Interviewer: What surface of the target, the copper chaperone CopZ from an unclassified Desulfotomaculum, does this antibody Fv cover?

Designer: Mostly helices and their adjoining loops. The light chain lies along one helix, while the heavy chain covers that helix's end and reaches a neighbouring one. The structures and binding effects, however believable, are computed rather than measured.

Interviewer: The target sequence is MKKETIKISGMSCAACAARIEKKLNSLDGIRKASVNLTTEKANIAYQPGRVKVEEMISAIQTLGYSAENIGEIDNGRQIEQKELEIKVLRLLLLFSPA

The starting binder is VH: QVQLQHSGGGLEQPGGSLRISCAASGFIFDLYSMSWVRQAPGKGLQWVSTINAGNGRTHYADSVRGRFTVSRDTSKNMVYLQMNSLRVEDTALYYCVKGLDTDDFWGQGTLVTVSS VL: DIQMTQSPATLSVSPGETVTLSCRASQSVFSFLAWYRHKAGQAPMILVSGASTRASGAPARFSGSGYGTEFTLTITSLQSEDFAVYYCLQAYGGKGTFGQGTKVEVK

A model of the two together, with the target as the first chain:
Amino acid sequence: MKKETIKISGMSCAACAARIEKKLNSLDGIRKASVNLTTEKANIAYQPGRVKVEEMISAIQTLGYSAENIGEIDNGRQIEQKELEIKVLRLLLLFSPA
Amino acid sequence: QVQLQHSGGGLEQPGGSLRISCAASGFIFDLYSMSWVRQAPGKGLQWVSTINAGNGRTHYADSVRGRFTVSRDTSKNMVYLQMNSLRVEDTALYYCVKGLDTDDFWGQGTLVTVSS
Amino acid sequence: DIQMTQSPATLSVSPGETVTLSCRASQSVFSFLAWYRHKAGQAPMILVSGASTRASGAPARFSGSGYGTEFTLTITSLQSEDFAVYYCLQAYGGKGTFGQGTKVEVK
Repeated sequence: MKKETIKISGMSCAACAARIEKKLNSLDGIRKASVNLTTEKANIAYQPGRVKVEEMISAIQTLGYSAENIGEIDNGRQIEQKELEIKVLRLLLLFSPA
Repeated sequence: QVQLQHSGGGLEQPGGSLRISCAASGFIFDLYSMSWVRQAPGKGLQWVSTINAGNGRTHYADSVRGRFTVSRDTSKNMVYLQMNSLRVEDTALYYCVKGLDTDDFWGQGTLVTVSS
Repeated sequence: DIQMTQSPATLSVSPGETVTLSCRASQSVFSFLAWYRHKAGQAPMILVSGASTRASGAPARFSGSGYGTEFTLTITSLQSEDFAVYYCLQAYGGKGTFGQGTKVEVK
């Protein structure tokens, strides 16, 4: 289970957000997609082995809106940072004086 | 009920200009992308241009980029295709399409003929 | 730049037969593939969107399948109105490319 945030440009009303939300939730591998008109973002929970972010972006583009993946890059950096922190902690524990 | 009414087709010479139009009704106009698709005599369908929902961003096939301009008037529910620097290969029946590949509706088309 | 190749180019069949039409993309378009029927003198009609979702108003005898680069449209029990030209459309990225078409004609 992975989460993604996509910025959507061109939404002007609740009907726009609802169309995009319905389209995203129709994709195989999407657990839940929520589209917020005020923040201009889609928040998507999905199975990364069944659906790709490119598919999410293309679904939005097919409806006639612009889409940019911001959240995957940020999440990837956070995951990499946490993994590095864990590795450093393990090394410190291995070399700690007893 | 969705309706798309074409106008503005005709005969033009190579190098000339023509504007074709599509009048839309029966749906919330700026909620959907609008596309132009053409079919040359004896040929298949070819996507030409799209104007996005909401923000009105435009997209063009490489064969028409720089020569054609898609636009709209949301107060009149009109879509336009301004065709400049016309070539013989632009001869086709031009369809106005609501939502291409999503909630499709196609107009009847208008004929554009480019000939010396 | 995505090229769409349809096969066969022409198909000669009798009413009531079941047929399968093919569409191949030059690169993955995931599920962003639509099928259209185009009868002479009429505007094209969408039959399937999203590779496998039958469009509203499309007869139940039409079904689509595929993902990535390989797609099929199956028409069970052909009717008289089904003798027409069929097009696939890739819509990946919000831009379109049509295949060259498959003509289905009476035997």

Numbering runs sequentially along each chain. H: and L: mark the heavy and light chains, and target residues have no prefix. Each step is compared with the incumbent, the best design so far.

First comes L:G93Y in CDR-L3, where the glycine's backbone hydrogen-bonds to Ser58. Does it leave predicted binding unchanged?

Designer: No, predicted binding goes down sharply, and no reliable pose emerges. A large, rigid ring probably cannot fit where the loop runs so close to the helix.

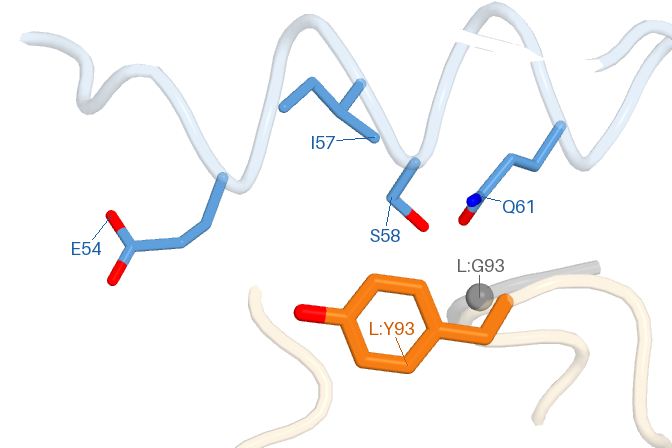
L:G93Y overlaid on the incumbent's pose near Glu54, Ser58 and Gln61, with the old side chain gray, the new one orange and target residues blue. These views use one predicted model apiece and draw its polar contacts as dashes; the description keeps to bonds found in a majority of the models.

Interviewer: H:Asn55 in CDR-H2 only grazes Ser9, Gly10 and Ser66. Would H:N55G hurt the modelled grip?

Designer: Yes, it is predicted to weaken binding greatly, leaving the pose uncertain. Such faint contacts don't explain that, though glycine may make the loop too flexible.

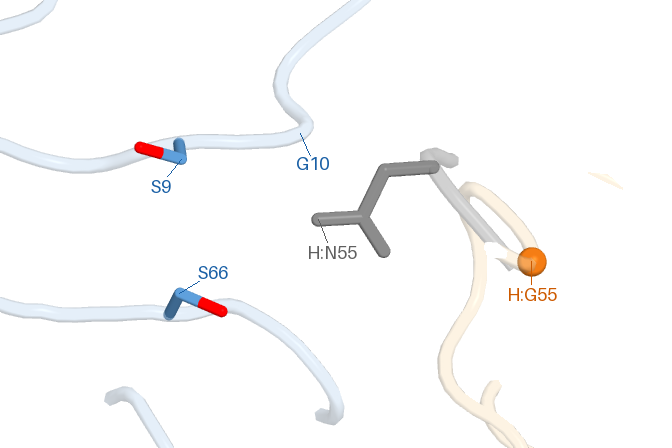
H:N55G overlaid on the incumbent's pose, beside Ser9, Gly10 and Ser66.

Interviewer: H:Thr102 in CDR-H3 rests on Thr62 and Leu63, and L:Phe32 in CDR-L1 on Glu55, Ser58 and Ala59. With H:T102H and L:F32L together, is predicted binding tightened or loosened?

Designer: Loosened, by the look of the prediction, which cannot place the binder with confidence. Both mutations reshape contacts with the same helix, and this step cannot separate their effects.

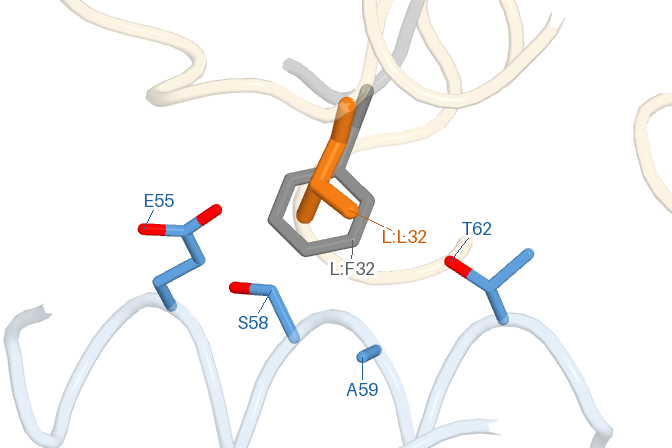
L:F32L with Glu55, Ser58, Ala59 and Thr62.

Interviewer: H:Asp101 in CDR-H3 just brushes Thr62. Does the H:D101N variant lose predicted affinity?

Designer: Yes, much of it is lost, and the model settles on no clear pose. The light contact offers little explanation. Asparagine is nearly the same size, so perhaps the charge helps organise the loop.

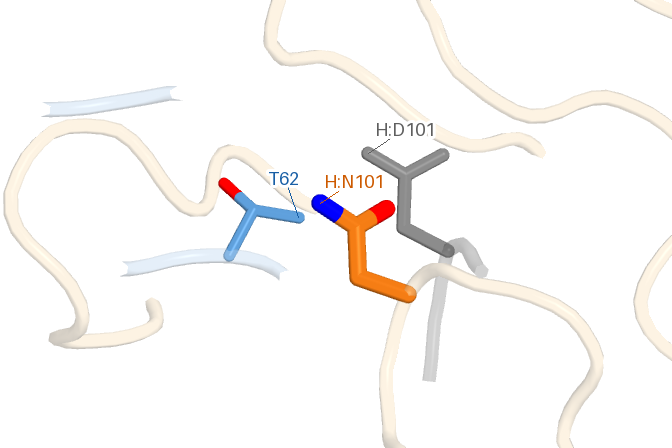
H:D101N beside Thr62.

Interviewer: L:Phe30 in CDR-L1 lies against Glu54 and Glu55. Is the binder expected to be worse than the incumbent after L:F30L?

Designer: Yes, it is predicted to bind far worse, with no dependable pose. A flat ring may cover the glutamates' carbon stems in a way that branched leucine cannot. The starting design remains the incumbent.

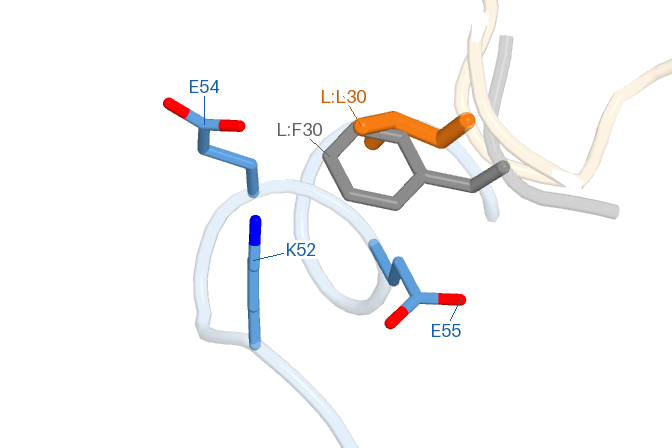
L:F30L with Lys52, Glu54 and Glu55.

Interviewer: H:Leu31 in CDR-H1 touches Ala15, Cys16 and Arg19, and its backbone hydrogen-bonds to Arg19 and Tyr65. The backbone of L:Ala91 in CDR-L3 bonds to Thr62. Do H:L31A and L:A91R leave predicted binding unchanged?

Designer: No, predicted binding goes up, and this becomes the incumbent. H:Ala31 gives up the packing but keeps the backbone bonds. L:Arg91 keeps its own and adds a hydrogen bond to Thr62's backbone. Elsewhere, L:Phe32 reaches Leu27 and L:Tyr92 bonds to Glu54, while H:Thr102 leaves Thr62. Arginine's reach may help, but either mutation could be responsible.

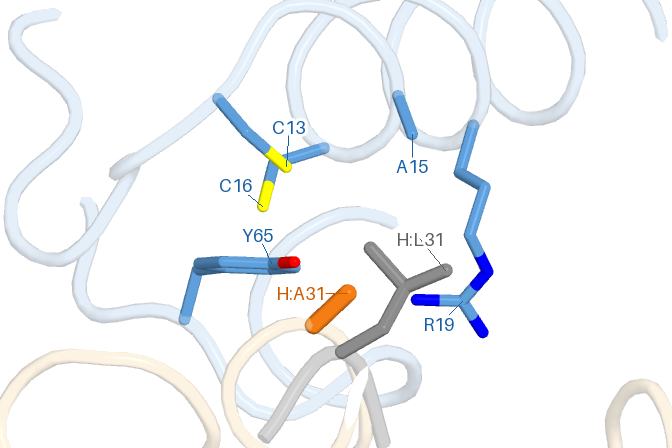
H:L31A with Ala15, Cys16, Arg19 and Tyr65.

Interviewer: L:Phe32 now contacts Leu27, Glu55, Ser58 and Ala59. Would L:F32L alone hurt the modelled grip?

Designer: No, it is predicted to improve it, so it is carried forward. Leucine touches just Ser58 and Ala59, while L:Ser31 gains a hydrogen bond to Glu55 and L:Arg91 nestles against Thr62. The smaller side chain may let its neighbours settle onto the helix.

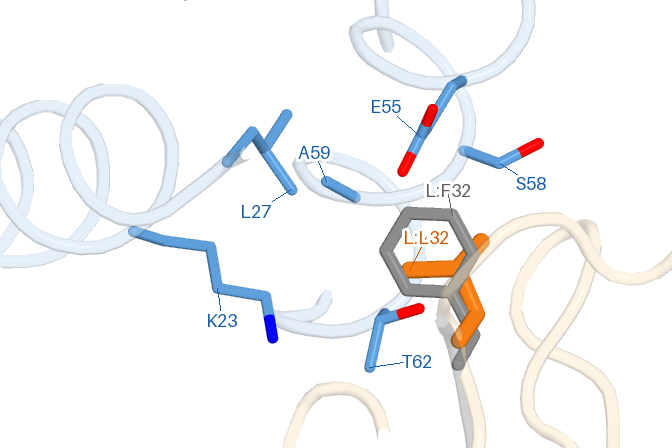
L:F32L with Leu27, Glu55, Ser58, Ala59 and Thr62.

Interviewer: L:Phe30 still lies on Glu54 and Glu55. With L:F30L on this incumbent, is predicted binding tightened or loosened?

Designer: Greatly loosened, it appears, and the modelled pose is again unreliable. The same result in both settings suggests that the ring itself matters.

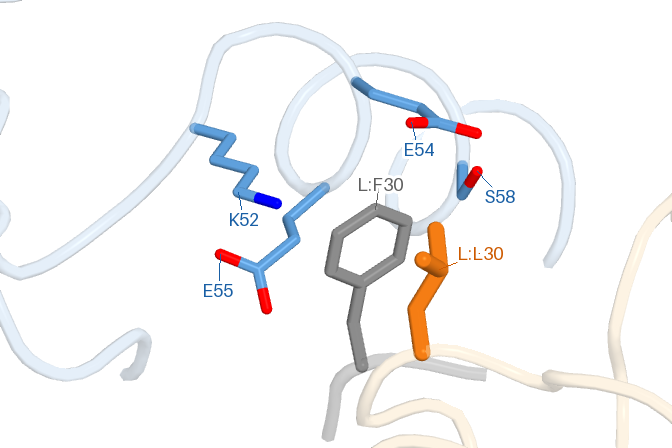
L:F30L with Lys52, Glu54, Glu55 and Ser58.

Interviewer: H:Asp103 in CDR-H3 forms a salt bridge with Arg19. Does the H:D103N variant lose predicted affinity?

Designer: No, computed affinity is roughly preserved, and the incumbent stays. Asparagine makes no lasting contact with the target, but H:Tyr32 picks up a hydrogen bond to Arg19, which may compensate.

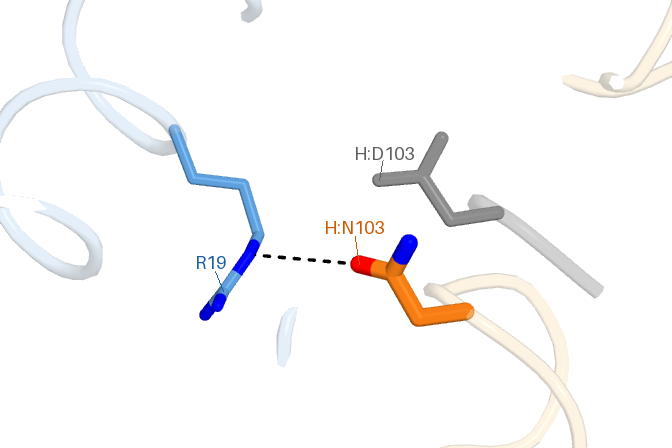
H:D103N beside Arg19.

Interviewer: H:Thr102 now touches only Leu63. Is the binder expected to be worse than the incumbent after H:T102H?

Designer: No, it is predicted to bind better and takes over as incumbent. Histidine keeps the packing and hydrogen-bonds to Leu63's backbone, plausibly reaching a carbonyl exposed at the helix end. The design now carries both H:T102H and L:F32L, a pair that set the starting design back, so their value seems to depend on H:L31A, L:A91R or both.

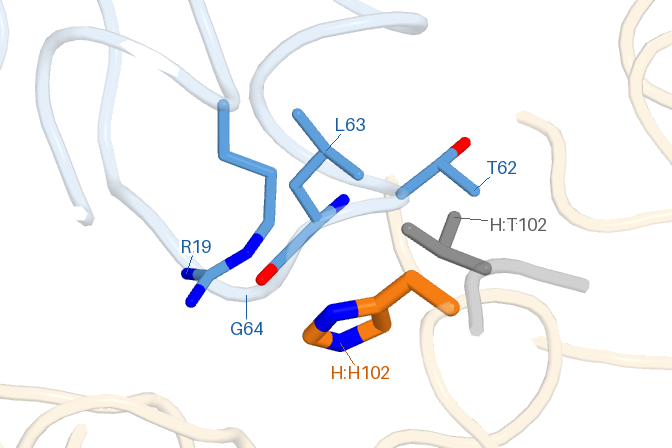
H:T102H with Arg19, Thr62, Leu63 and Gly64.

Interviewer: H:Gly54 in CDR-H2 makes only glancing contact with Gly10. Does H:G54Y leave predicted binding unchanged?

Designer: No, predicted binding goes down, even though tyrosine lies against Gly10, Ser12 and Cys16. The added contacts don't explain the loss. Perhaps the stiff ring sits awkwardly against this loop.

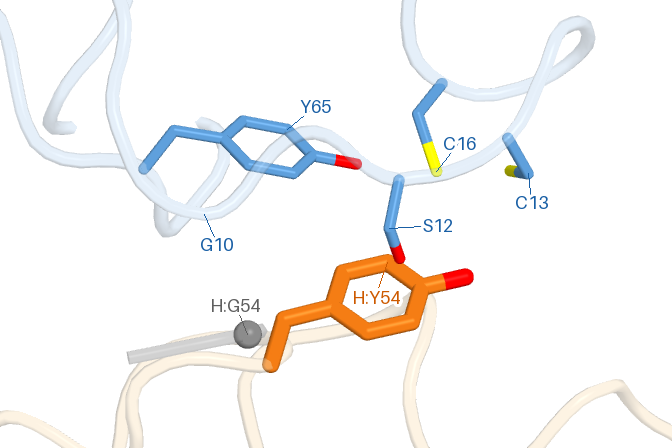
H:G54Y with Gly10, Ser12 and Cys16.

Interviewer: H:Gly54 is still at the edge of Gly10, and nearby H:Gly56 has no consistent contact. Would H:G54R with H:G56D hurt the modelled grip?

Designer: No, the pair is predicted to improve it, and both join the incumbent. Arginine lies along Gly10 and Ser12. Aspartate hydrogen-bonds to Ser66, while H:Asn55 loses its bond to that residue, and L:Ser31 adds a backbone bond to Glu55. Polar side chains may suit this serine-bearing edge, but the credit cannot be divided.

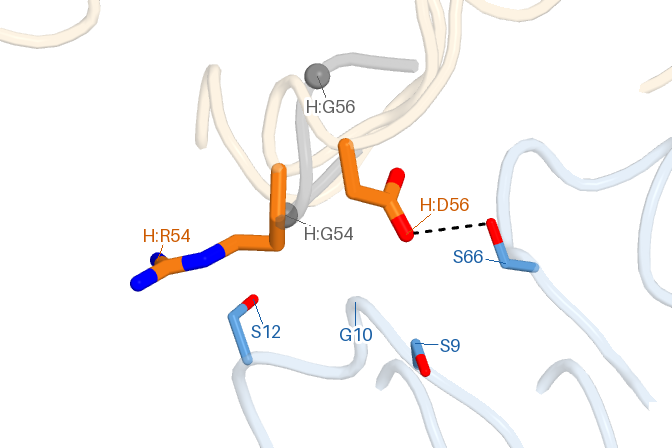
H:G54R and H:G56D with Ser9, Gly10, Ser12 and Ser66.

Interviewer: H:Leu100 in CDR-H3 scarcely meets Thr62. With H:L100I, is predicted binding tightened or loosened?

Designer: Seemingly neither, so the incumbent stands. Isoleucine is just as peripheral. H:His102 gains contact with Lys23 and Thr62, including a hydrogen bond to the latter, while H:Asp101 loses its packing on Thr62 and L:Arg91 its backbone bond there. These shifts may cancel.

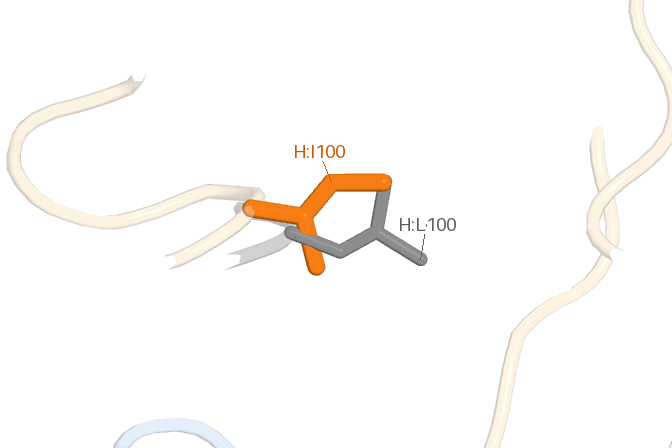
H:L100I, with no target residue near enough to be drawn.

Interviewer: L:Leu32 sits on Ser58 and Ala59. L:Tyr92 in CDR-L3 rests on Glu54 and Ser58 and hydrogen-bonds to Glu54. Does the variant with L:L32H and L:Y92A lose predicted affinity?

Designer: Yes, the computed loss is large. Histidine keeps the packing and bonds to the backbones of Glu55 and Ala59, but alanine hardly reaches Ser58. L:Ser31 loses its backbone bond to Glu55, although L:Phe30 gains contact with Ser58 and H:Asp103 pairs with Arg19. Removing tyrosine's broad contact could be the cost, as could burying a polar histidine.

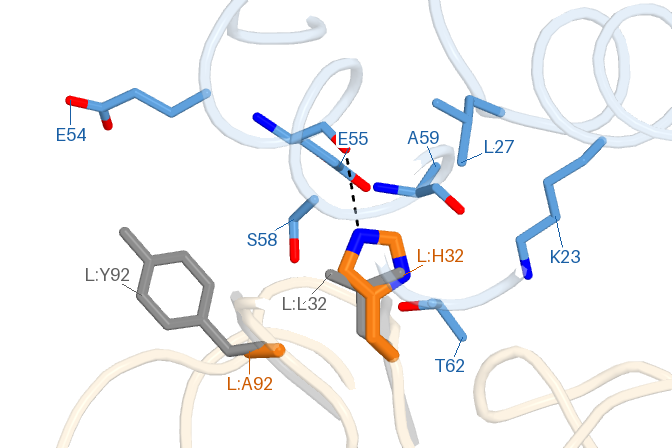
L:L32H and L:Y92A with Glu54, Glu55, Ser58 and Ala59.

Interviewer: L:Gly93 still bonds to Ser58 through its backbone. Is the binder expected to be worse than the incumbent after L:G93F?

Designer: Yes, it is predicted to bind far worse, and no trustworthy pose is found. Phenylalanine fares like tyrosine, which points to the ring rather than the hydroxyl.

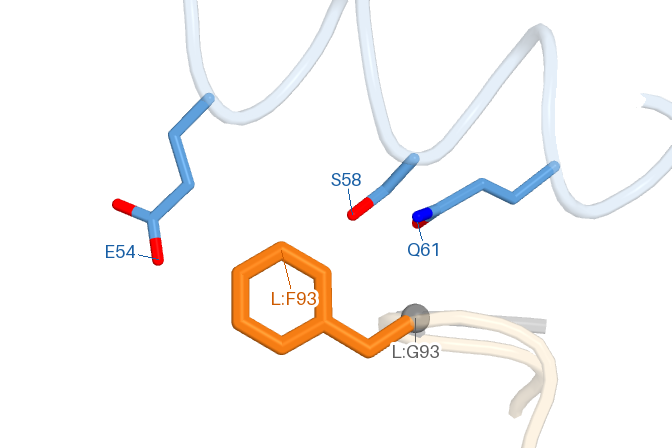
L:G93F overlaid on the incumbent's pose, near Glu54, Ser58 and Gln61.

Interviewer: At that same glycine facing Ser58, does L:G93K leave predicted binding unchanged?

Designer: Yes, essentially unchanged, and the incumbent keeps its glycine. The backbone bond to Ser58 survives, so the position can accept a side chain. Flexible lysine can presumably bend away where a ring cannot.

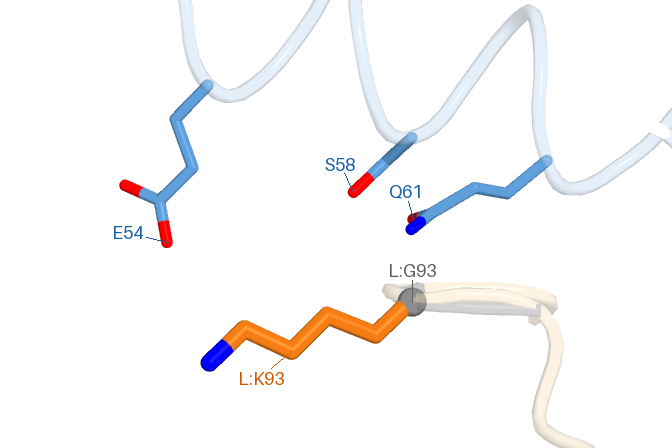
L:G93K with Glu54, Ser58 and Gln61.

Interviewer: H:Ala53 in CDR-H2 hydrogen-bonds to Gly64, backbone to backbone, and L:Phe30 contacts Lys52, Glu54 and Glu55. Would H:A53Y with L:F30S hurt the modelled grip?

Designer: Yes, it is predicted to weaken binding severely, with the pose left unresolved. Losing the L:Phe30 ring fits the leucine results, and tyrosine may crowd the close approach to Gly64, but neither effect is isolated here.

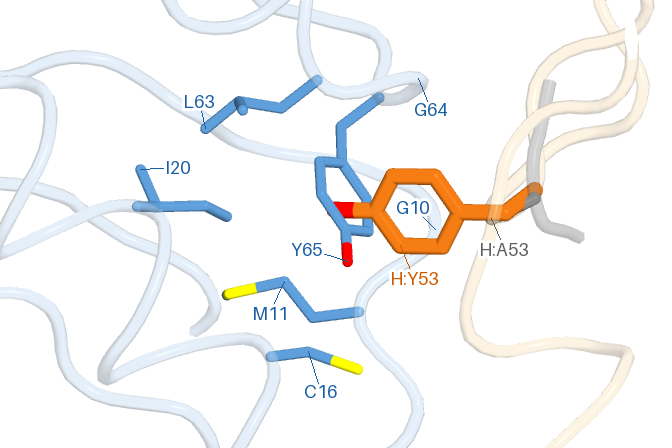
H:A53Y overlaid on the incumbent's pose, with Met11, Cys16, Leu63, Gly64 and Tyr65.

Interviewer: Which design comes out best overall?

Designer: The one carrying H:L31A, H:G54R, H:G56D, H:T102H, L:F32L and L:A91R. It is predicted to bind far better than the start, with a confidently modelled interface.

Its sequence is VH: QVQLQHSGGGLEQPGGSLRISCAASGFIFDAYSMSWVRQAPGKGLQWVSTINARNDRTHYADSVRGRFTVSRDTSKNMVYLQMNSLRVEDTALYYCVKGLDHDDFWGQGTLVTVSS VL: DIQMTQSPATLSVSPGETVTLSCRASQSVFSLLAWYRHKAGQAPMILVSGASTRASGAPARFSGSGYGTEFTLTITSLQSEDFAVYYCLQRYGGKGTFGQGTKVEVK

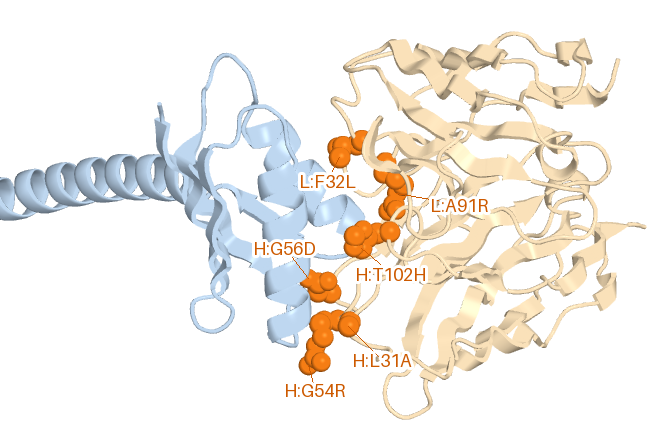
The whole final complex, with the target pale blue, the binder pale orange and side chains that differ from the start as orange spheres.

Interviewer: So what does this target want from a binder?

Designer: The predictions favor close coverage of the helix from Glu54 to Leu63. That means an aromatic ring at L:Phe30 and, once H:Ala31 and L:Arg91 are present, a compact hydrophobe at L:Leu32 and a polar ring at H:His102. L:Ser31 and the framework residue L:Tyr67 hydrogen-bond to Glu55, and L:Tyr92 to Glu54.

Backbone bonds run through the interface, from H:Ala31 to Arg19 and Tyr65, H:Ala53 to Gly64, L:Arg91 to Thr62 and L:Gly93 to Ser58. At the edge formed by Gly10, Ser12 and Ser66, the predictions favor H:Arg54 and H:Asp56 as a pair. They also favor keeping H:Asn55 and H:Asp101 despite their modest contacts, whereas the charge on H:Asp103 looks dispensable.

They argue against aromatic rings in place of L:Gly93, tyrosine in place of H:Gly54, removing the ring of L:Phe30, and combining L:L32H with L:Y92A.